Side-chain swaps in an antibody Fv designed against Stage III sporulation protein D

The target was Stage III sporulation protein D from Eubacteriales: MNDYIEARVKEVAQYIIDTDATVREAAKKFGVGRNTIYLDITERLKEINPLMQAEISLILKSHKSEMHIRGGISTKSKFKGGQSL

The starting Fv, numbered sequentially along each chain, was: VH: EVQLLESGGGVVQPGGSLRLSCAASGFTDSFYKMNWVRQAPGRGLEWVSAISYSSIVIYYADSVKGRFTISRDNSKNTLYLQMNSLRAEDTAVYYCAKLTKKYILLGGELEDDYWGQGTLVTVSS VL: DIVMTQSPLSLPVTPGEPASISCRSSQSLVSRRGISKLDWYLQKPGQSPQLLIYLVSYRFSGVPDRFSGSGSGTDFTLKISRVEAEDVGVYYCMQSLKYPYTFGQGTRLEIK

Backbone model:
């Protein structure tokens, strides 16, 4: 993982922890795709700081519950498989 | 040792400009968000601005929006505050600070909270 | 902006006695995770502010256990179980729920 990507991963994670931002909100703020944010704060962050990733997982779970109340979660970000996305 | 050292304060007339600097050293973490916080003489603390490591995330207090610009040069580990159109109410000691909070699951992991000693800005005729 | 209101603004205390400082926010400080984003700082005479308590009740590293925080939502309390001479200074609550971050007016703790 190069230094630029590692720095972005840490910064996105810190932004989400600081603000309780959703993946969509973080994607908008950082000017990258939602799938990039999701990979940053799951797989990439786990390699860098597994405890910070655990904190992020709690935030993601709360947003999933909140999104269900507000009418759902984007199927693209939930079911990325390289097809029709 | 971790050090934050502000400079660039001074006396300036209303409508004038100053540029504050904050030299950072001794951090073991290569990633950090920085803040400016000010304190008018004999008064309380007022948060002024924050900037993320990459400068992508920037926030300002409404009282300084459009007049102050926060920036950083990571190659020099230096934080800046460009203050334009200064007013008497901008008179304060200006602190640079790392206001990182501890995470609950990390159970007291060291996310440092550091403040510089401050630099005085006086806006008067 | 979220307005933070502290009381009392001046708190003279006899050494060895308890002290209590109240902080109230104009809006709930509860995040989407159900955690209140409220911190306490101490500014000792002639010094820069230092963090005491974060996220309502967690003591920062090196802070004595005579300091404790409690509360939720809009009402928060900092308690000092037995005040010592080194506790003199101005105490600030700060919210970090949303930008701009805002501080209370400060509570000056003095020894009688």
């Amino acid at each position: 993982m190069n230094d630029y990507i590692e720095a972005r991963v840490k910064e996105v994670a810190q932004y989400i922890i600081d603000t309780d931002a959703t993946v969509r909100e973080a994607a908008k703020k950082f000017g990258v795709g939602r799938n990039t944010i999701y990979l940053d704060i799951t797989e990439r962050l786990k390699e860098i700081n597994p405890l910070m990733q655990a904190e992020i997982s709690l935030i993601l779970k709360s947003h999933k519950s909140e999104m269900h109340i507000r009418g759902g979660i984007s199927t693209k970000s939930k079911f990325k498989g390289g097809q029709s996305l | 040792e971790v050090q934050l050292l502000e400079s660039g304060g001074g006396v300036v007339q209303p409508g004038g400009s100053l540029r504050l600097s904050c030299a950072a050293s001794g951090f073991t973490d290569s990633f950090y968000k920085m803040n400016w916080v000010r304190q008018a003489p004999g008064r309380g603390l007022e948060w002024v601005s924050a900037i993320s490591y990459s400068s992508i995330v920037i926030y300002y207090a409404d009282s300084v929006k459009g007049r102050f610009t926060i920036s950083r040069d990571n190659s020099k580990n230096t934080l800046y505050l460009q203050m334009n159109s200064l007013r008497a109410e901008d008179t304060a000691v200006y602190y640079c600070a790392k206001l990182t909070k501890k995470y609950i699951l990390l159970g007291g992991e060291l996310e440092d909270d550091y403040w510089g000693q401050g630099t005085l800005v006086t806006v008067s005729s | 902006d979220i307005v933070m209101t502290q009381s009392p603004l001046s708190l003279p205390v006899t050494p060895g006695e308890p002290a209590s400082i109240s902080c109230r926010s104009s809006q709930s400080l509860v995040s989407r995770r159900g955690i209140s984003k409220l911190d306490w700082y101490l500014q000792k005479p002639g010094q820069s502010p230092q963090l005491l308590i974060y996220l309502v009740s967690y003591r920062f590293s090196g802070v004595p256990d005579r300091f404790s925080g409690s509360g939720s939502g809009t009402d928060f309390t900092l308690k000092i179980s037995r005040v010592e001479a080194e506790d003199v200074g101005v105490y600030y609550c700060m919210q970090s729920l949303k930008y701009p971050y805002t501080f209370g007016q400060g509570t000056r703790l003095e020894i009688k």

Every structure and binding effect described here was predicted by computation, and none was measured.

The first step combined heavy-chain p.Tyr53Trp and p.Val57Ile with light-chain p.Lys98Arg. Tyr53 had rested on target Ala7 and Val57 on target Tyr15, Lys29 and Phe30, while Lys98 had no lasting contact. The set was predicted to be neutral, so the starting design remained the incumbent, the best so far. Trp53 only grazed target Glu11, Ile57 kept valine's partners, and Arg98 found none, so the larger side chains apparently added little.

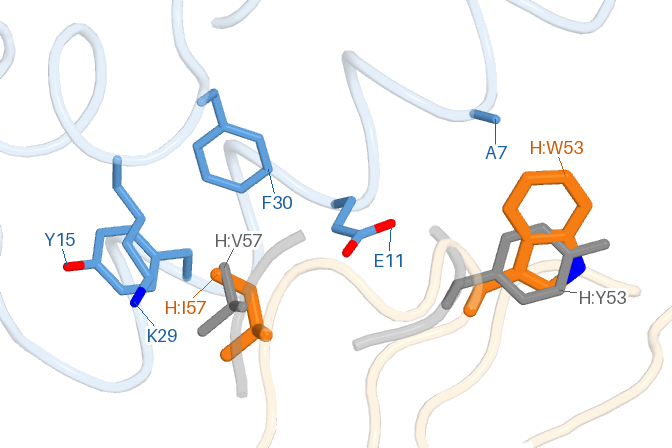
Heavy-chain p.Val57Ile and p.Tyr53Trp near target Ala7, Glu11, Tyr15, Lys29 and Phe30, with old side chains gray, new ones orange and target residues blue. Dashes in these pictures mark polar contacts in a single prediction; some don't hold up in repeat predictions, and the text doesn't count them.

Step two made light-chain p.Arg33Asn. The arginine had formed salt bridges with target Asp20 and Glu55 and leaned on Ile59. The variant came out ahead in the prediction and became the incumbent. The pose shifted, placing Asn33 against target Leu58, while light-chain Arg32 took over the Asp20 bridge and reached target Ser62. Some heavy-chain packing was lost, but one arginine may have suited this site better than two adjacent positive charges.

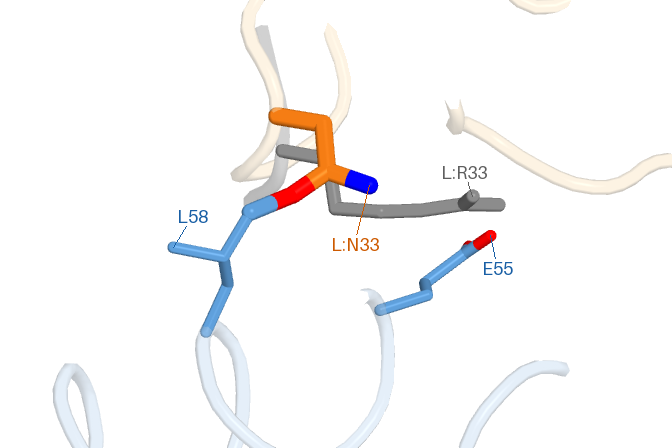
Light-chain p.Arg33Asn beside target Glu55 and Leu58, with the old binder overlaid on the new pose.

Step three paired heavy-chain p.Tyr103Lys and p.Gly107Leu. Tyr103 had lain against target Ile17 and Met52, and Gly107 had brushed target Leu51. The pair was predicted to be strongly deleterious and was dropped. No reliable pose emerged. Lysine may have put a charge on a hydrophobic patch, or leucine may have crowded a loop that needed glycine's flexibility.

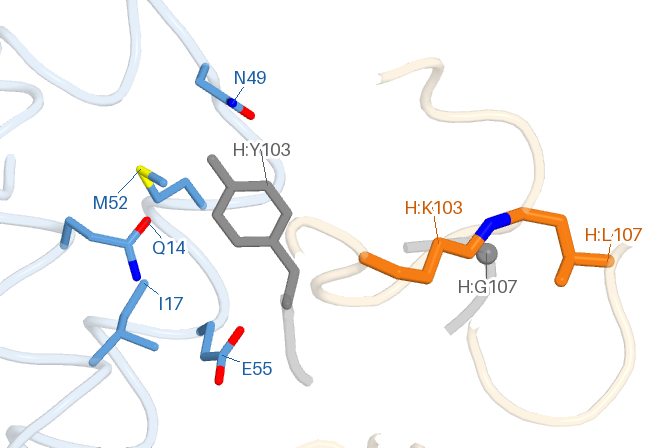
Heavy-chain p.Tyr103Lys and p.Gly107Leu with target Gln14, Ile17, Asn49, Met52 and Glu55.

In step four, heavy-chain p.Ile56Leu accompanied heavy-chain p.Tyr103Phe. Ile56 had touched target Lys29 and Phe30, and Tyr103 target Ile17 and Met52. Predicted affinity was lower, and the incumbent stayed. In a shifted pose, Leu56 kept Phe30 and made a backbone hydrogen bond to Lys29, but Phe103 lay on target Glu55 and heavy-chain Val57 lost Phe30. Poorer hydrophobic packing was a plausible cause, though either swap could have triggered it.

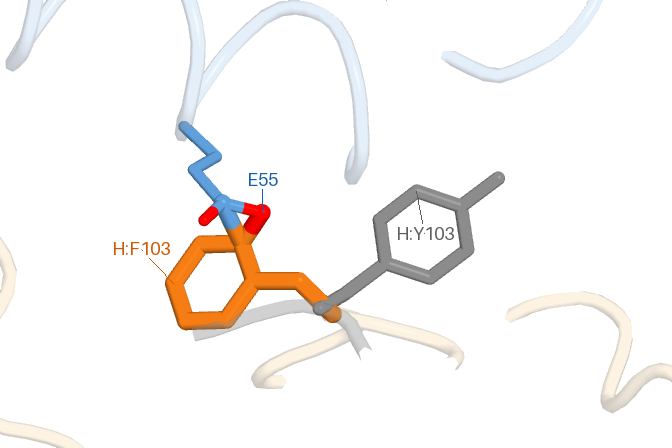
Heavy-chain p.Tyr103Phe beside target Glu55, with the old binder overlaid on the new pose.

Step five tried heavy-chain p.Tyr103Phe with heavy-chain p.Ile104Trp. Tyr103 had covered target Ile17 and Met52, while Ile104 had met target Glu55 through packing and a backbone hydrogen bond. The variant was level with the incumbent by the score and was not kept. Phe103 held both hydrophobic partners, and Trp104 lay on Glu55 without the hydrogen bond. The tyrosine hydroxyl thus seemed dispensable, which cast suspicion on Leu56 in the previous step without proving it responsible.

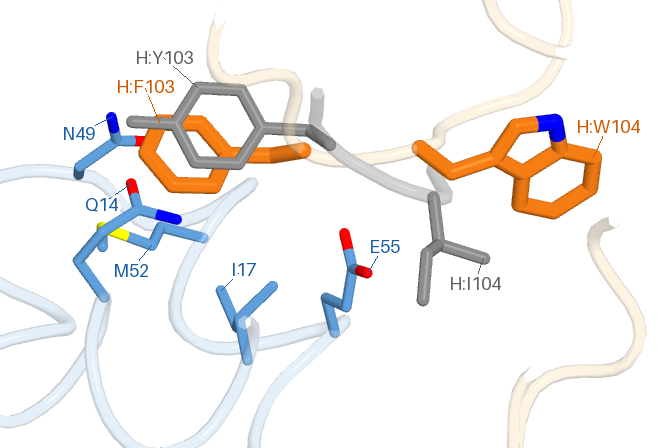
Heavy-chain p.Tyr103Phe and p.Ile104Trp among target Gln14, Ile17, Asn49, Met52 and Glu55.

Step six brought heavy-chain p.Phe31His, p.Ser54Pro and p.Ile56Glu. Phe31 had contacted target Ala7 and Lys10, Ser54 had hydrogen-bonded to target Glu11 through backbone and side chain, and Ile56 had sat on target Lys29 and Phe30. By the model, this variant was far less likely to bind, and it was discarded. It could not be placed with confidence. Proline lacks both of serine's donor groups, and the other swaps made hydrophobic contacts polar, so any of them could have contributed.

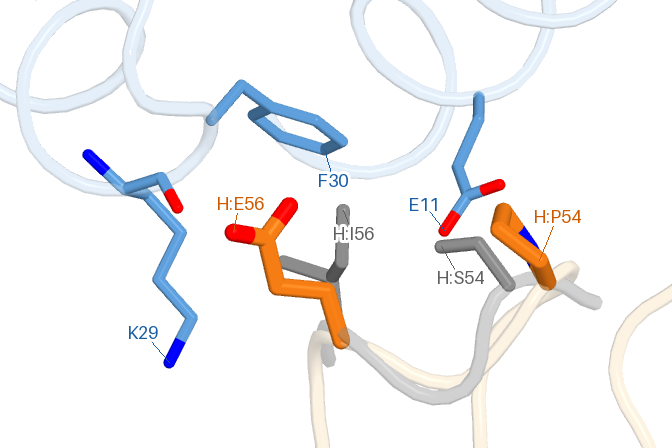
Heavy-chain p.Ile56Glu and p.Ser54Pro near target Glu11, Lys29 and Phe30, with the variant overlaid on the earlier pose.

Step seven joined heavy-chain p.Tyr53Asp and p.Ile104Leu to light-chain p.Asn33His. On the target, Tyr53 had skimmed Glu11, Ile104 had engaged Glu55, and Asn33 had touched Leu58. The combination came out behind in the prediction and was set aside. His33 reached target Leu58 and Ile59, Leu104 hardly met Glu55, and Asp53 sat close to Glu11. Repulsion between those last two carboxylates was a likely cost, although it was not tested alone.

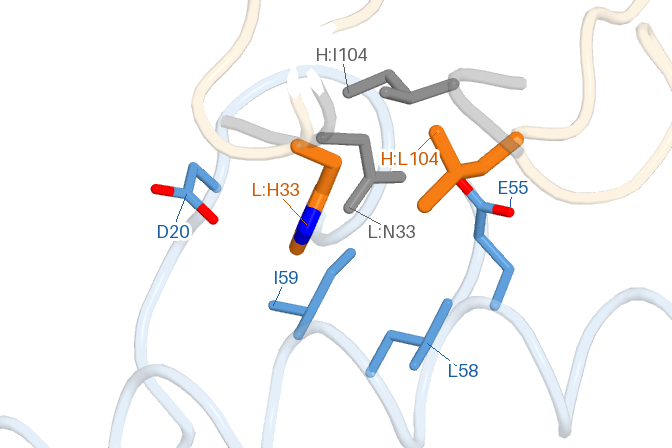
Light-chain p.Asn33His and heavy-chain p.Ile104Leu near target Asp20, Glu55, Leu58 and Ile59, with the old binder overlaid on the new pose.

Step eight made heavy-chain p.Ile104Pro, replacing a residue that had packed against target Glu55 and bonded to it through the backbone. Predicted affinity was about unchanged, and the incumbent stood. Pro104 made only glancing contact with target Leu51, and light-chain Arg32 stopped packing against target Ser62. The hold of position 104 on Glu55 therefore seemed to matter little.

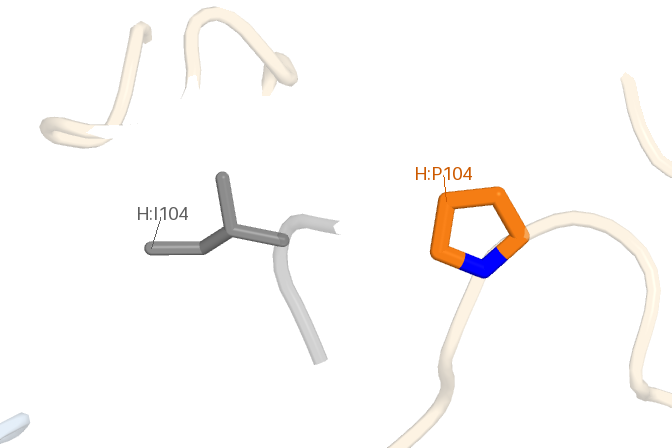
Heavy-chain p.Ile104Pro, with the old binder overlaid on the new pose and no target residue near enough to draw.

Step nine combined heavy-chain p.Tyr59Leu with light-chain p.Arg32Pro and p.Leu97Ile. Tyr59 had rested on target Thr19, and Leu97 had grazed target Asp18. Arg32 had formed salt bridges with target Asp20 and Glu66 and a hydrogen bond with Ser62. The result was inferior by the score and was not retained. Leu59 lost contact, Ile97 remained marginal, and Pro32 lay against target Asp20 and Ile59. Either the missing charge pairs or the missing Thr19 contact could have explained the decline.

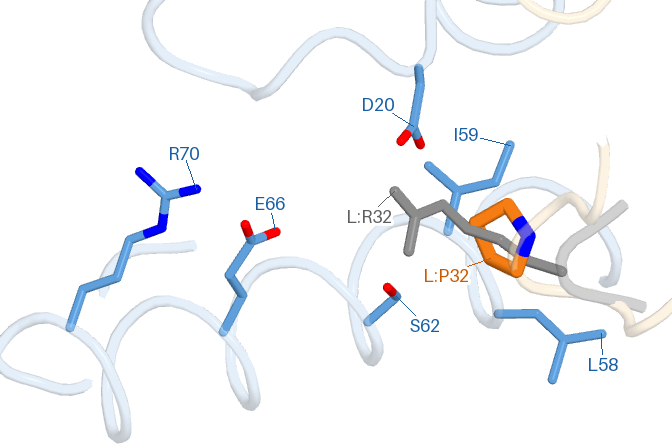
Light-chain p.Arg32Pro with target Asp20, Leu58, Ile59, Ser62, Glu66 and Arg70.

Step ten took heavy-chain p.Tyr59Leu alone, removing the ring that had touched target Thr19. The swap was predicted to be deleterious, so tyrosine stayed. Leu59 again found no stable partner, probably because it lacked the ring's reach. Since this swap sufficed for a setback, the previous result could not be pinned on the light-chain changes.

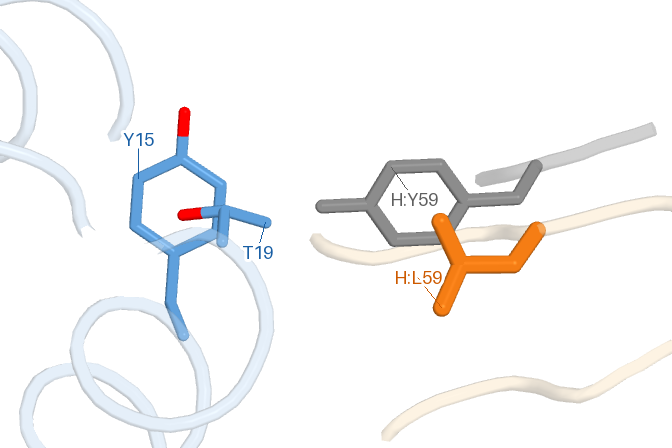
Heavy-chain p.Tyr59Leu beside target Tyr15 and Thr19.

Step eleven introduced heavy-chain p.Phe31Tyr and p.Ser54Asn. Phe31 had lain on target Ala7 and Lys10, and Ser54 had hydrogen-bonded to target Glu11. The pair fell behind the incumbent in the prediction and was dropped. Asn54 preserved the Glu11 bonds, but Tyr31 kept only Ala7, and heavy-chain Ile104 lost its bond to target Glu55. That bond had seemed expendable earlier, so a poorer fit at position 31 was one possible reading, but the contacts did not settle it.

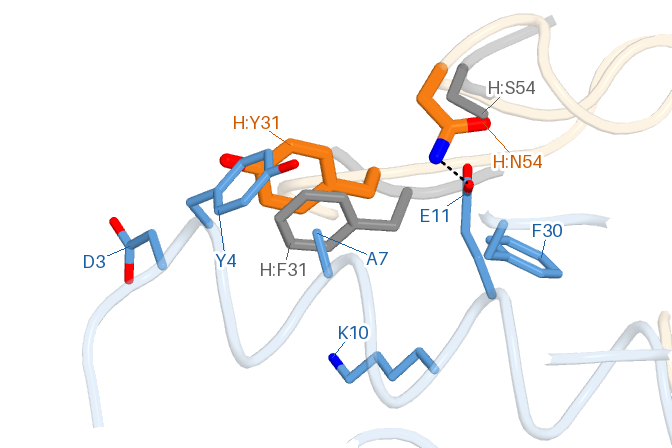
Heavy-chain p.Phe31Tyr and p.Ser54Asn with target Asp3, Tyr4, Ala7, Lys10, Glu11 and Phe30.

Step twelve paired heavy-chain p.Tyr53Trp with light-chain p.Phe60Tyr. Tyr53 had only brushed target Glu11, and Phe60 had no consistent contact. Predicted affinity was much higher, and both swaps entered the incumbent. In a shifted pose, Trp53 spread over target Tyr4, Ala7 and Glu11, hydrogen-bonding to Glu11 and the Ala7 backbone. Heavy-chain Phe31 gained target Asp3, although heavy-chain Ser54 and Ile104 lost their backbone bonds.

Tyr60 still had no target partner, so the broad indole ring was the likelier contributor, though it was not isolated. The same tryptophan had done little in step one, with different companion swaps and light-chain Arg33 still present, which suggested that its value depended on context.

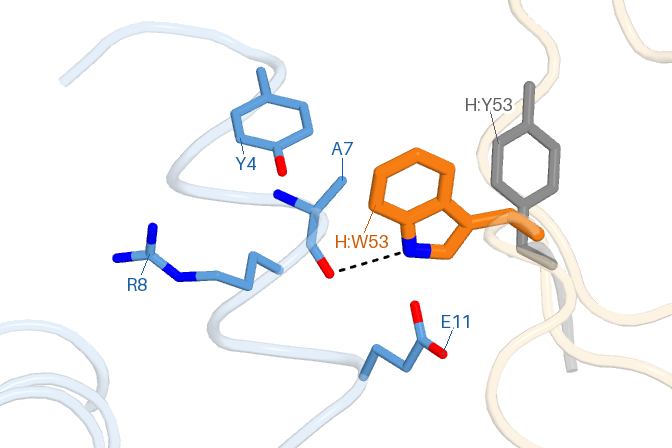
Heavy-chain p.Tyr53Trp with target Tyr4, Ala7, Arg8 and Glu11.

Step thirteen made heavy-chain p.Lys33Ala, p.Thr100Leu and p.Lys102Ala. Lys33, originally salt-bridged to target Asp18, by now only skimmed that residue and Gln14, and the other two had no regular contact. The trio was predicted to be beneficial and was carried forward. None of the new side chains held the target, though heavy-chain Tyr103 gained packing against target Glu55. The contacts did not really explain the gain, which may have involved loop shape or overall charge.

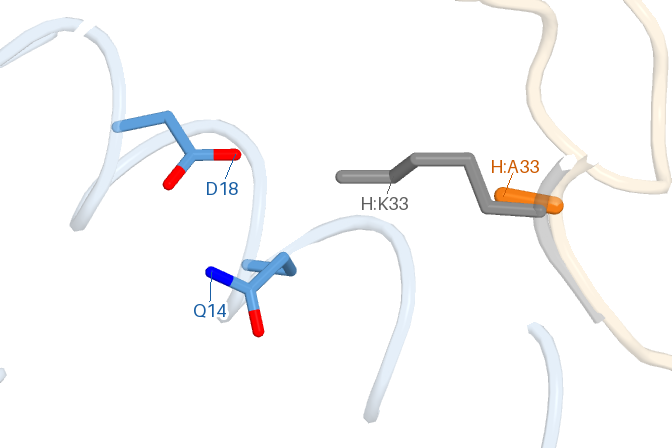
Heavy-chain p.Lys33Ala near target Gln14 and Asp18.

Step fourteen tested heavy-chain p.Phe31Ile, where the ring had spanned target Asp3, Tyr4 and Ala7. The variant was far inferior by the score, and phenylalanine stayed. Ile31 reached only Ala7, and heavy-chain Trp53 lost its hydrogen bonds and its packing against target Glu11. New contacts, including a salt bridge from heavy-chain Lys101 to target Asp18, did not compensate. The flat phenyl ring probably both covered the helix and helped seat the tryptophan.

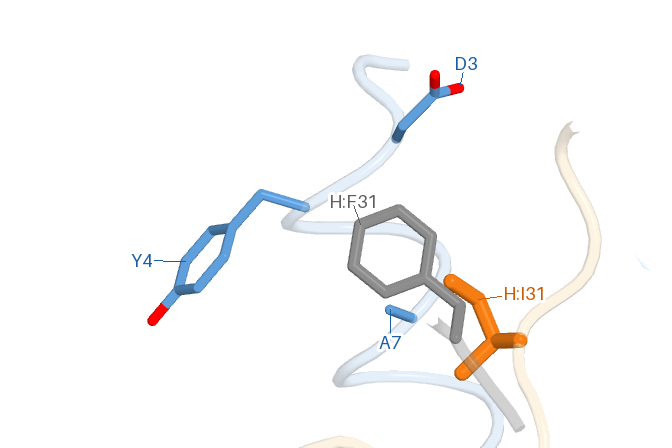
Heavy-chain p.Phe31Ile beside target Asp3, Tyr4 and Ala7.

In step fifteen, heavy-chain p.Ile56Gly removed the side chain that had lain on target Lys29 and Phe30. The model rated binding far less likely, and the incumbent was retained. There was no trustworthy pose to inspect. Glycine presumably gave up hydrophobic packing and may also have loosened the loop carrying heavy-chain Trp53.

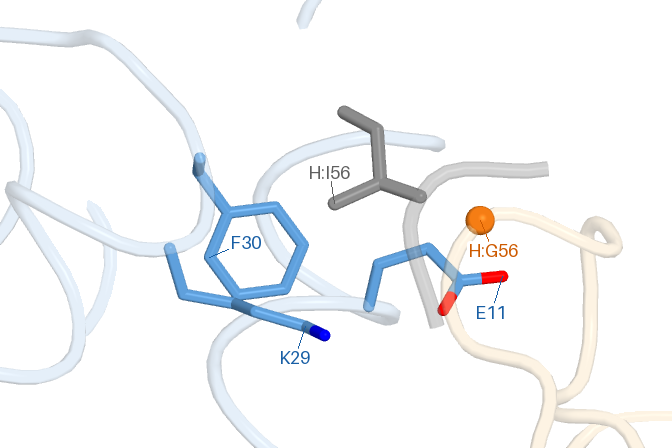
Heavy-chain p.Ile56Gly with target Glu11, Lys29 and Phe30.

Step sixteen made light-chain p.Arg32Met. The arginine had formed a salt bridge with target Asp20 and stretched along Glu55, Leu58 and Ile59. The swap was predicted to be neutral and was not adopted. Met32 kept Leu58 and Ile59, while light-chain Asn33 gained a hydrogen bond to Glu55. Nonpolar packing and that new bond may have made up for the lost charge pair.

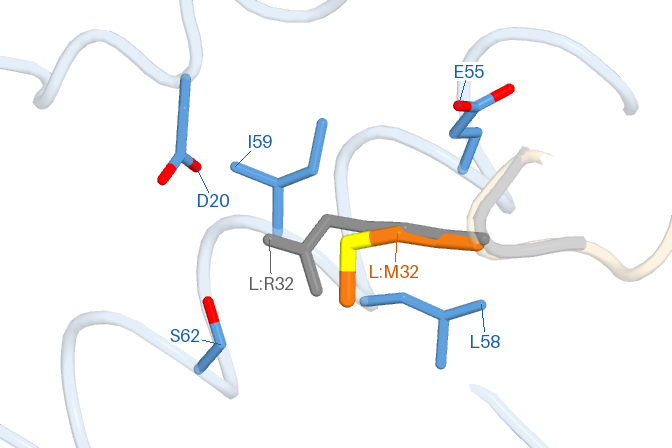
Light-chain p.Arg32Met among target Asp20, Glu55, Leu58, Ile59 and Ser62.

Step seventeen tried heavy-chain p.Trp53Arg. The tryptophan had covered target Tyr4, Ala7, Arg8 and Glu11, with hydrogen bonds to Ala7 and Glu11. Arginine came out behind in the prediction and was rejected. It scarcely reached Glu11 despite their opposite charges, and heavy-chain Phe31 lost target Asp3. A well-seated ring apparently offered more here than a complementary charge on a flexible chain.

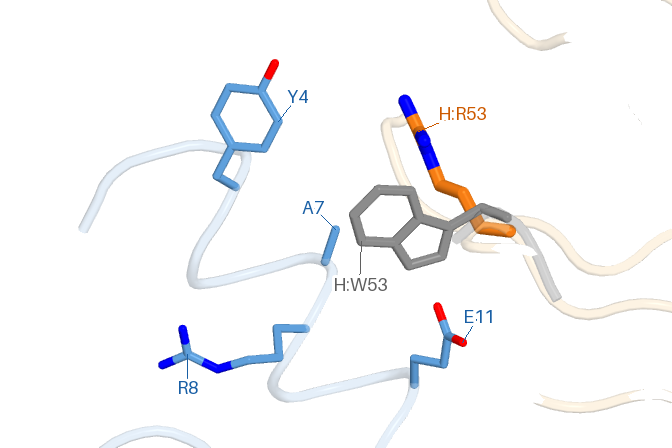
Heavy-chain p.Trp53Arg with target Tyr4, Ala7, Arg8 and Glu11.

The best design overall carried light-chain p.Arg33Asn and p.Phe60Tyr with heavy-chain p.Lys33Ala, p.Tyr53Trp, p.Thr100Leu and p.Lys102Ala. It came out far ahead of the start in the prediction, with a confidently modelled interface.

Its sequence was: VH: EVQLLESGGGVVQPGGSLRLSCAASGFTDSFYAMNWVRQAPGRGLEWVSAISWSSIVIYYADSVKGRFTISRDNSKNTLYLQMNSLRAEDTAVYYCAKLLKAYILLGGELEDDYWGQGTLVTVSS VL: DIVMTQSPLSLPVTPGEPASISCRSSQSLVSRNGISKLDWYLQKPGQSPQLLIYLVSYRYSGVPDRFSGSGSGTDFTLKISRVEAEDVGVYYCMQSLKYPYTFGQGTRLEIK

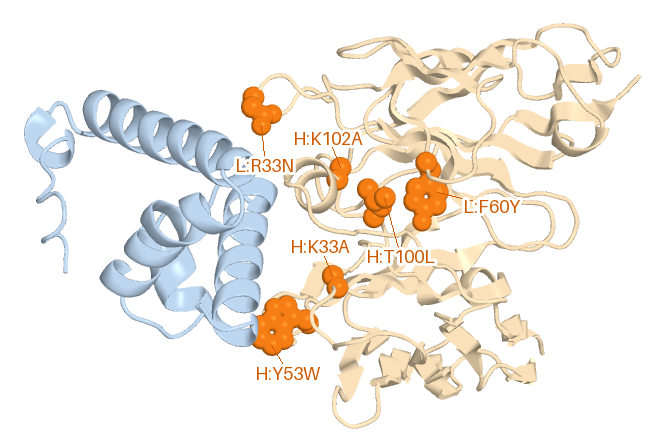
The whole final complex, with the target pale blue, the binder pale orange and side chains that differ from the start as orange spheres.

The predictions favored an aromatic pair, heavy-chain Phe31 and Trp53, on the target helix from Asp3 to Glu11, with heavy-chain Ser52 and Ser54 hydrogen-bonding to Glu11. They also favored hydrophobic heavy-chain Ile56 and Val57 around target Phe30, and the ring of heavy-chain Tyr59 on target Thr19. An aromatic residue at heavy-chain 103 appeared to suit target Ile17 and Met52. Light-chain 32 accepted a long side chain, arginine or methionine, along target Leu58 and Ile59, while light-chain 33 did better as asparagine than arginine. Heavy-chain 104 was tolerant when tested.

The predictions disfavored heavy-chain isoleucine at 31, arginine at 53, glycine at 56 and leucine at 59, each tried alone. Heavy-chain acids at 53 or 56, proline at 54 and lysine at 103 were also suspect, though seen only in combinations. Overall, the model favored well-fitted rings and hydrophobic packing, supported by hydrogen bonds to target Glu11, over preserving every salt bridge.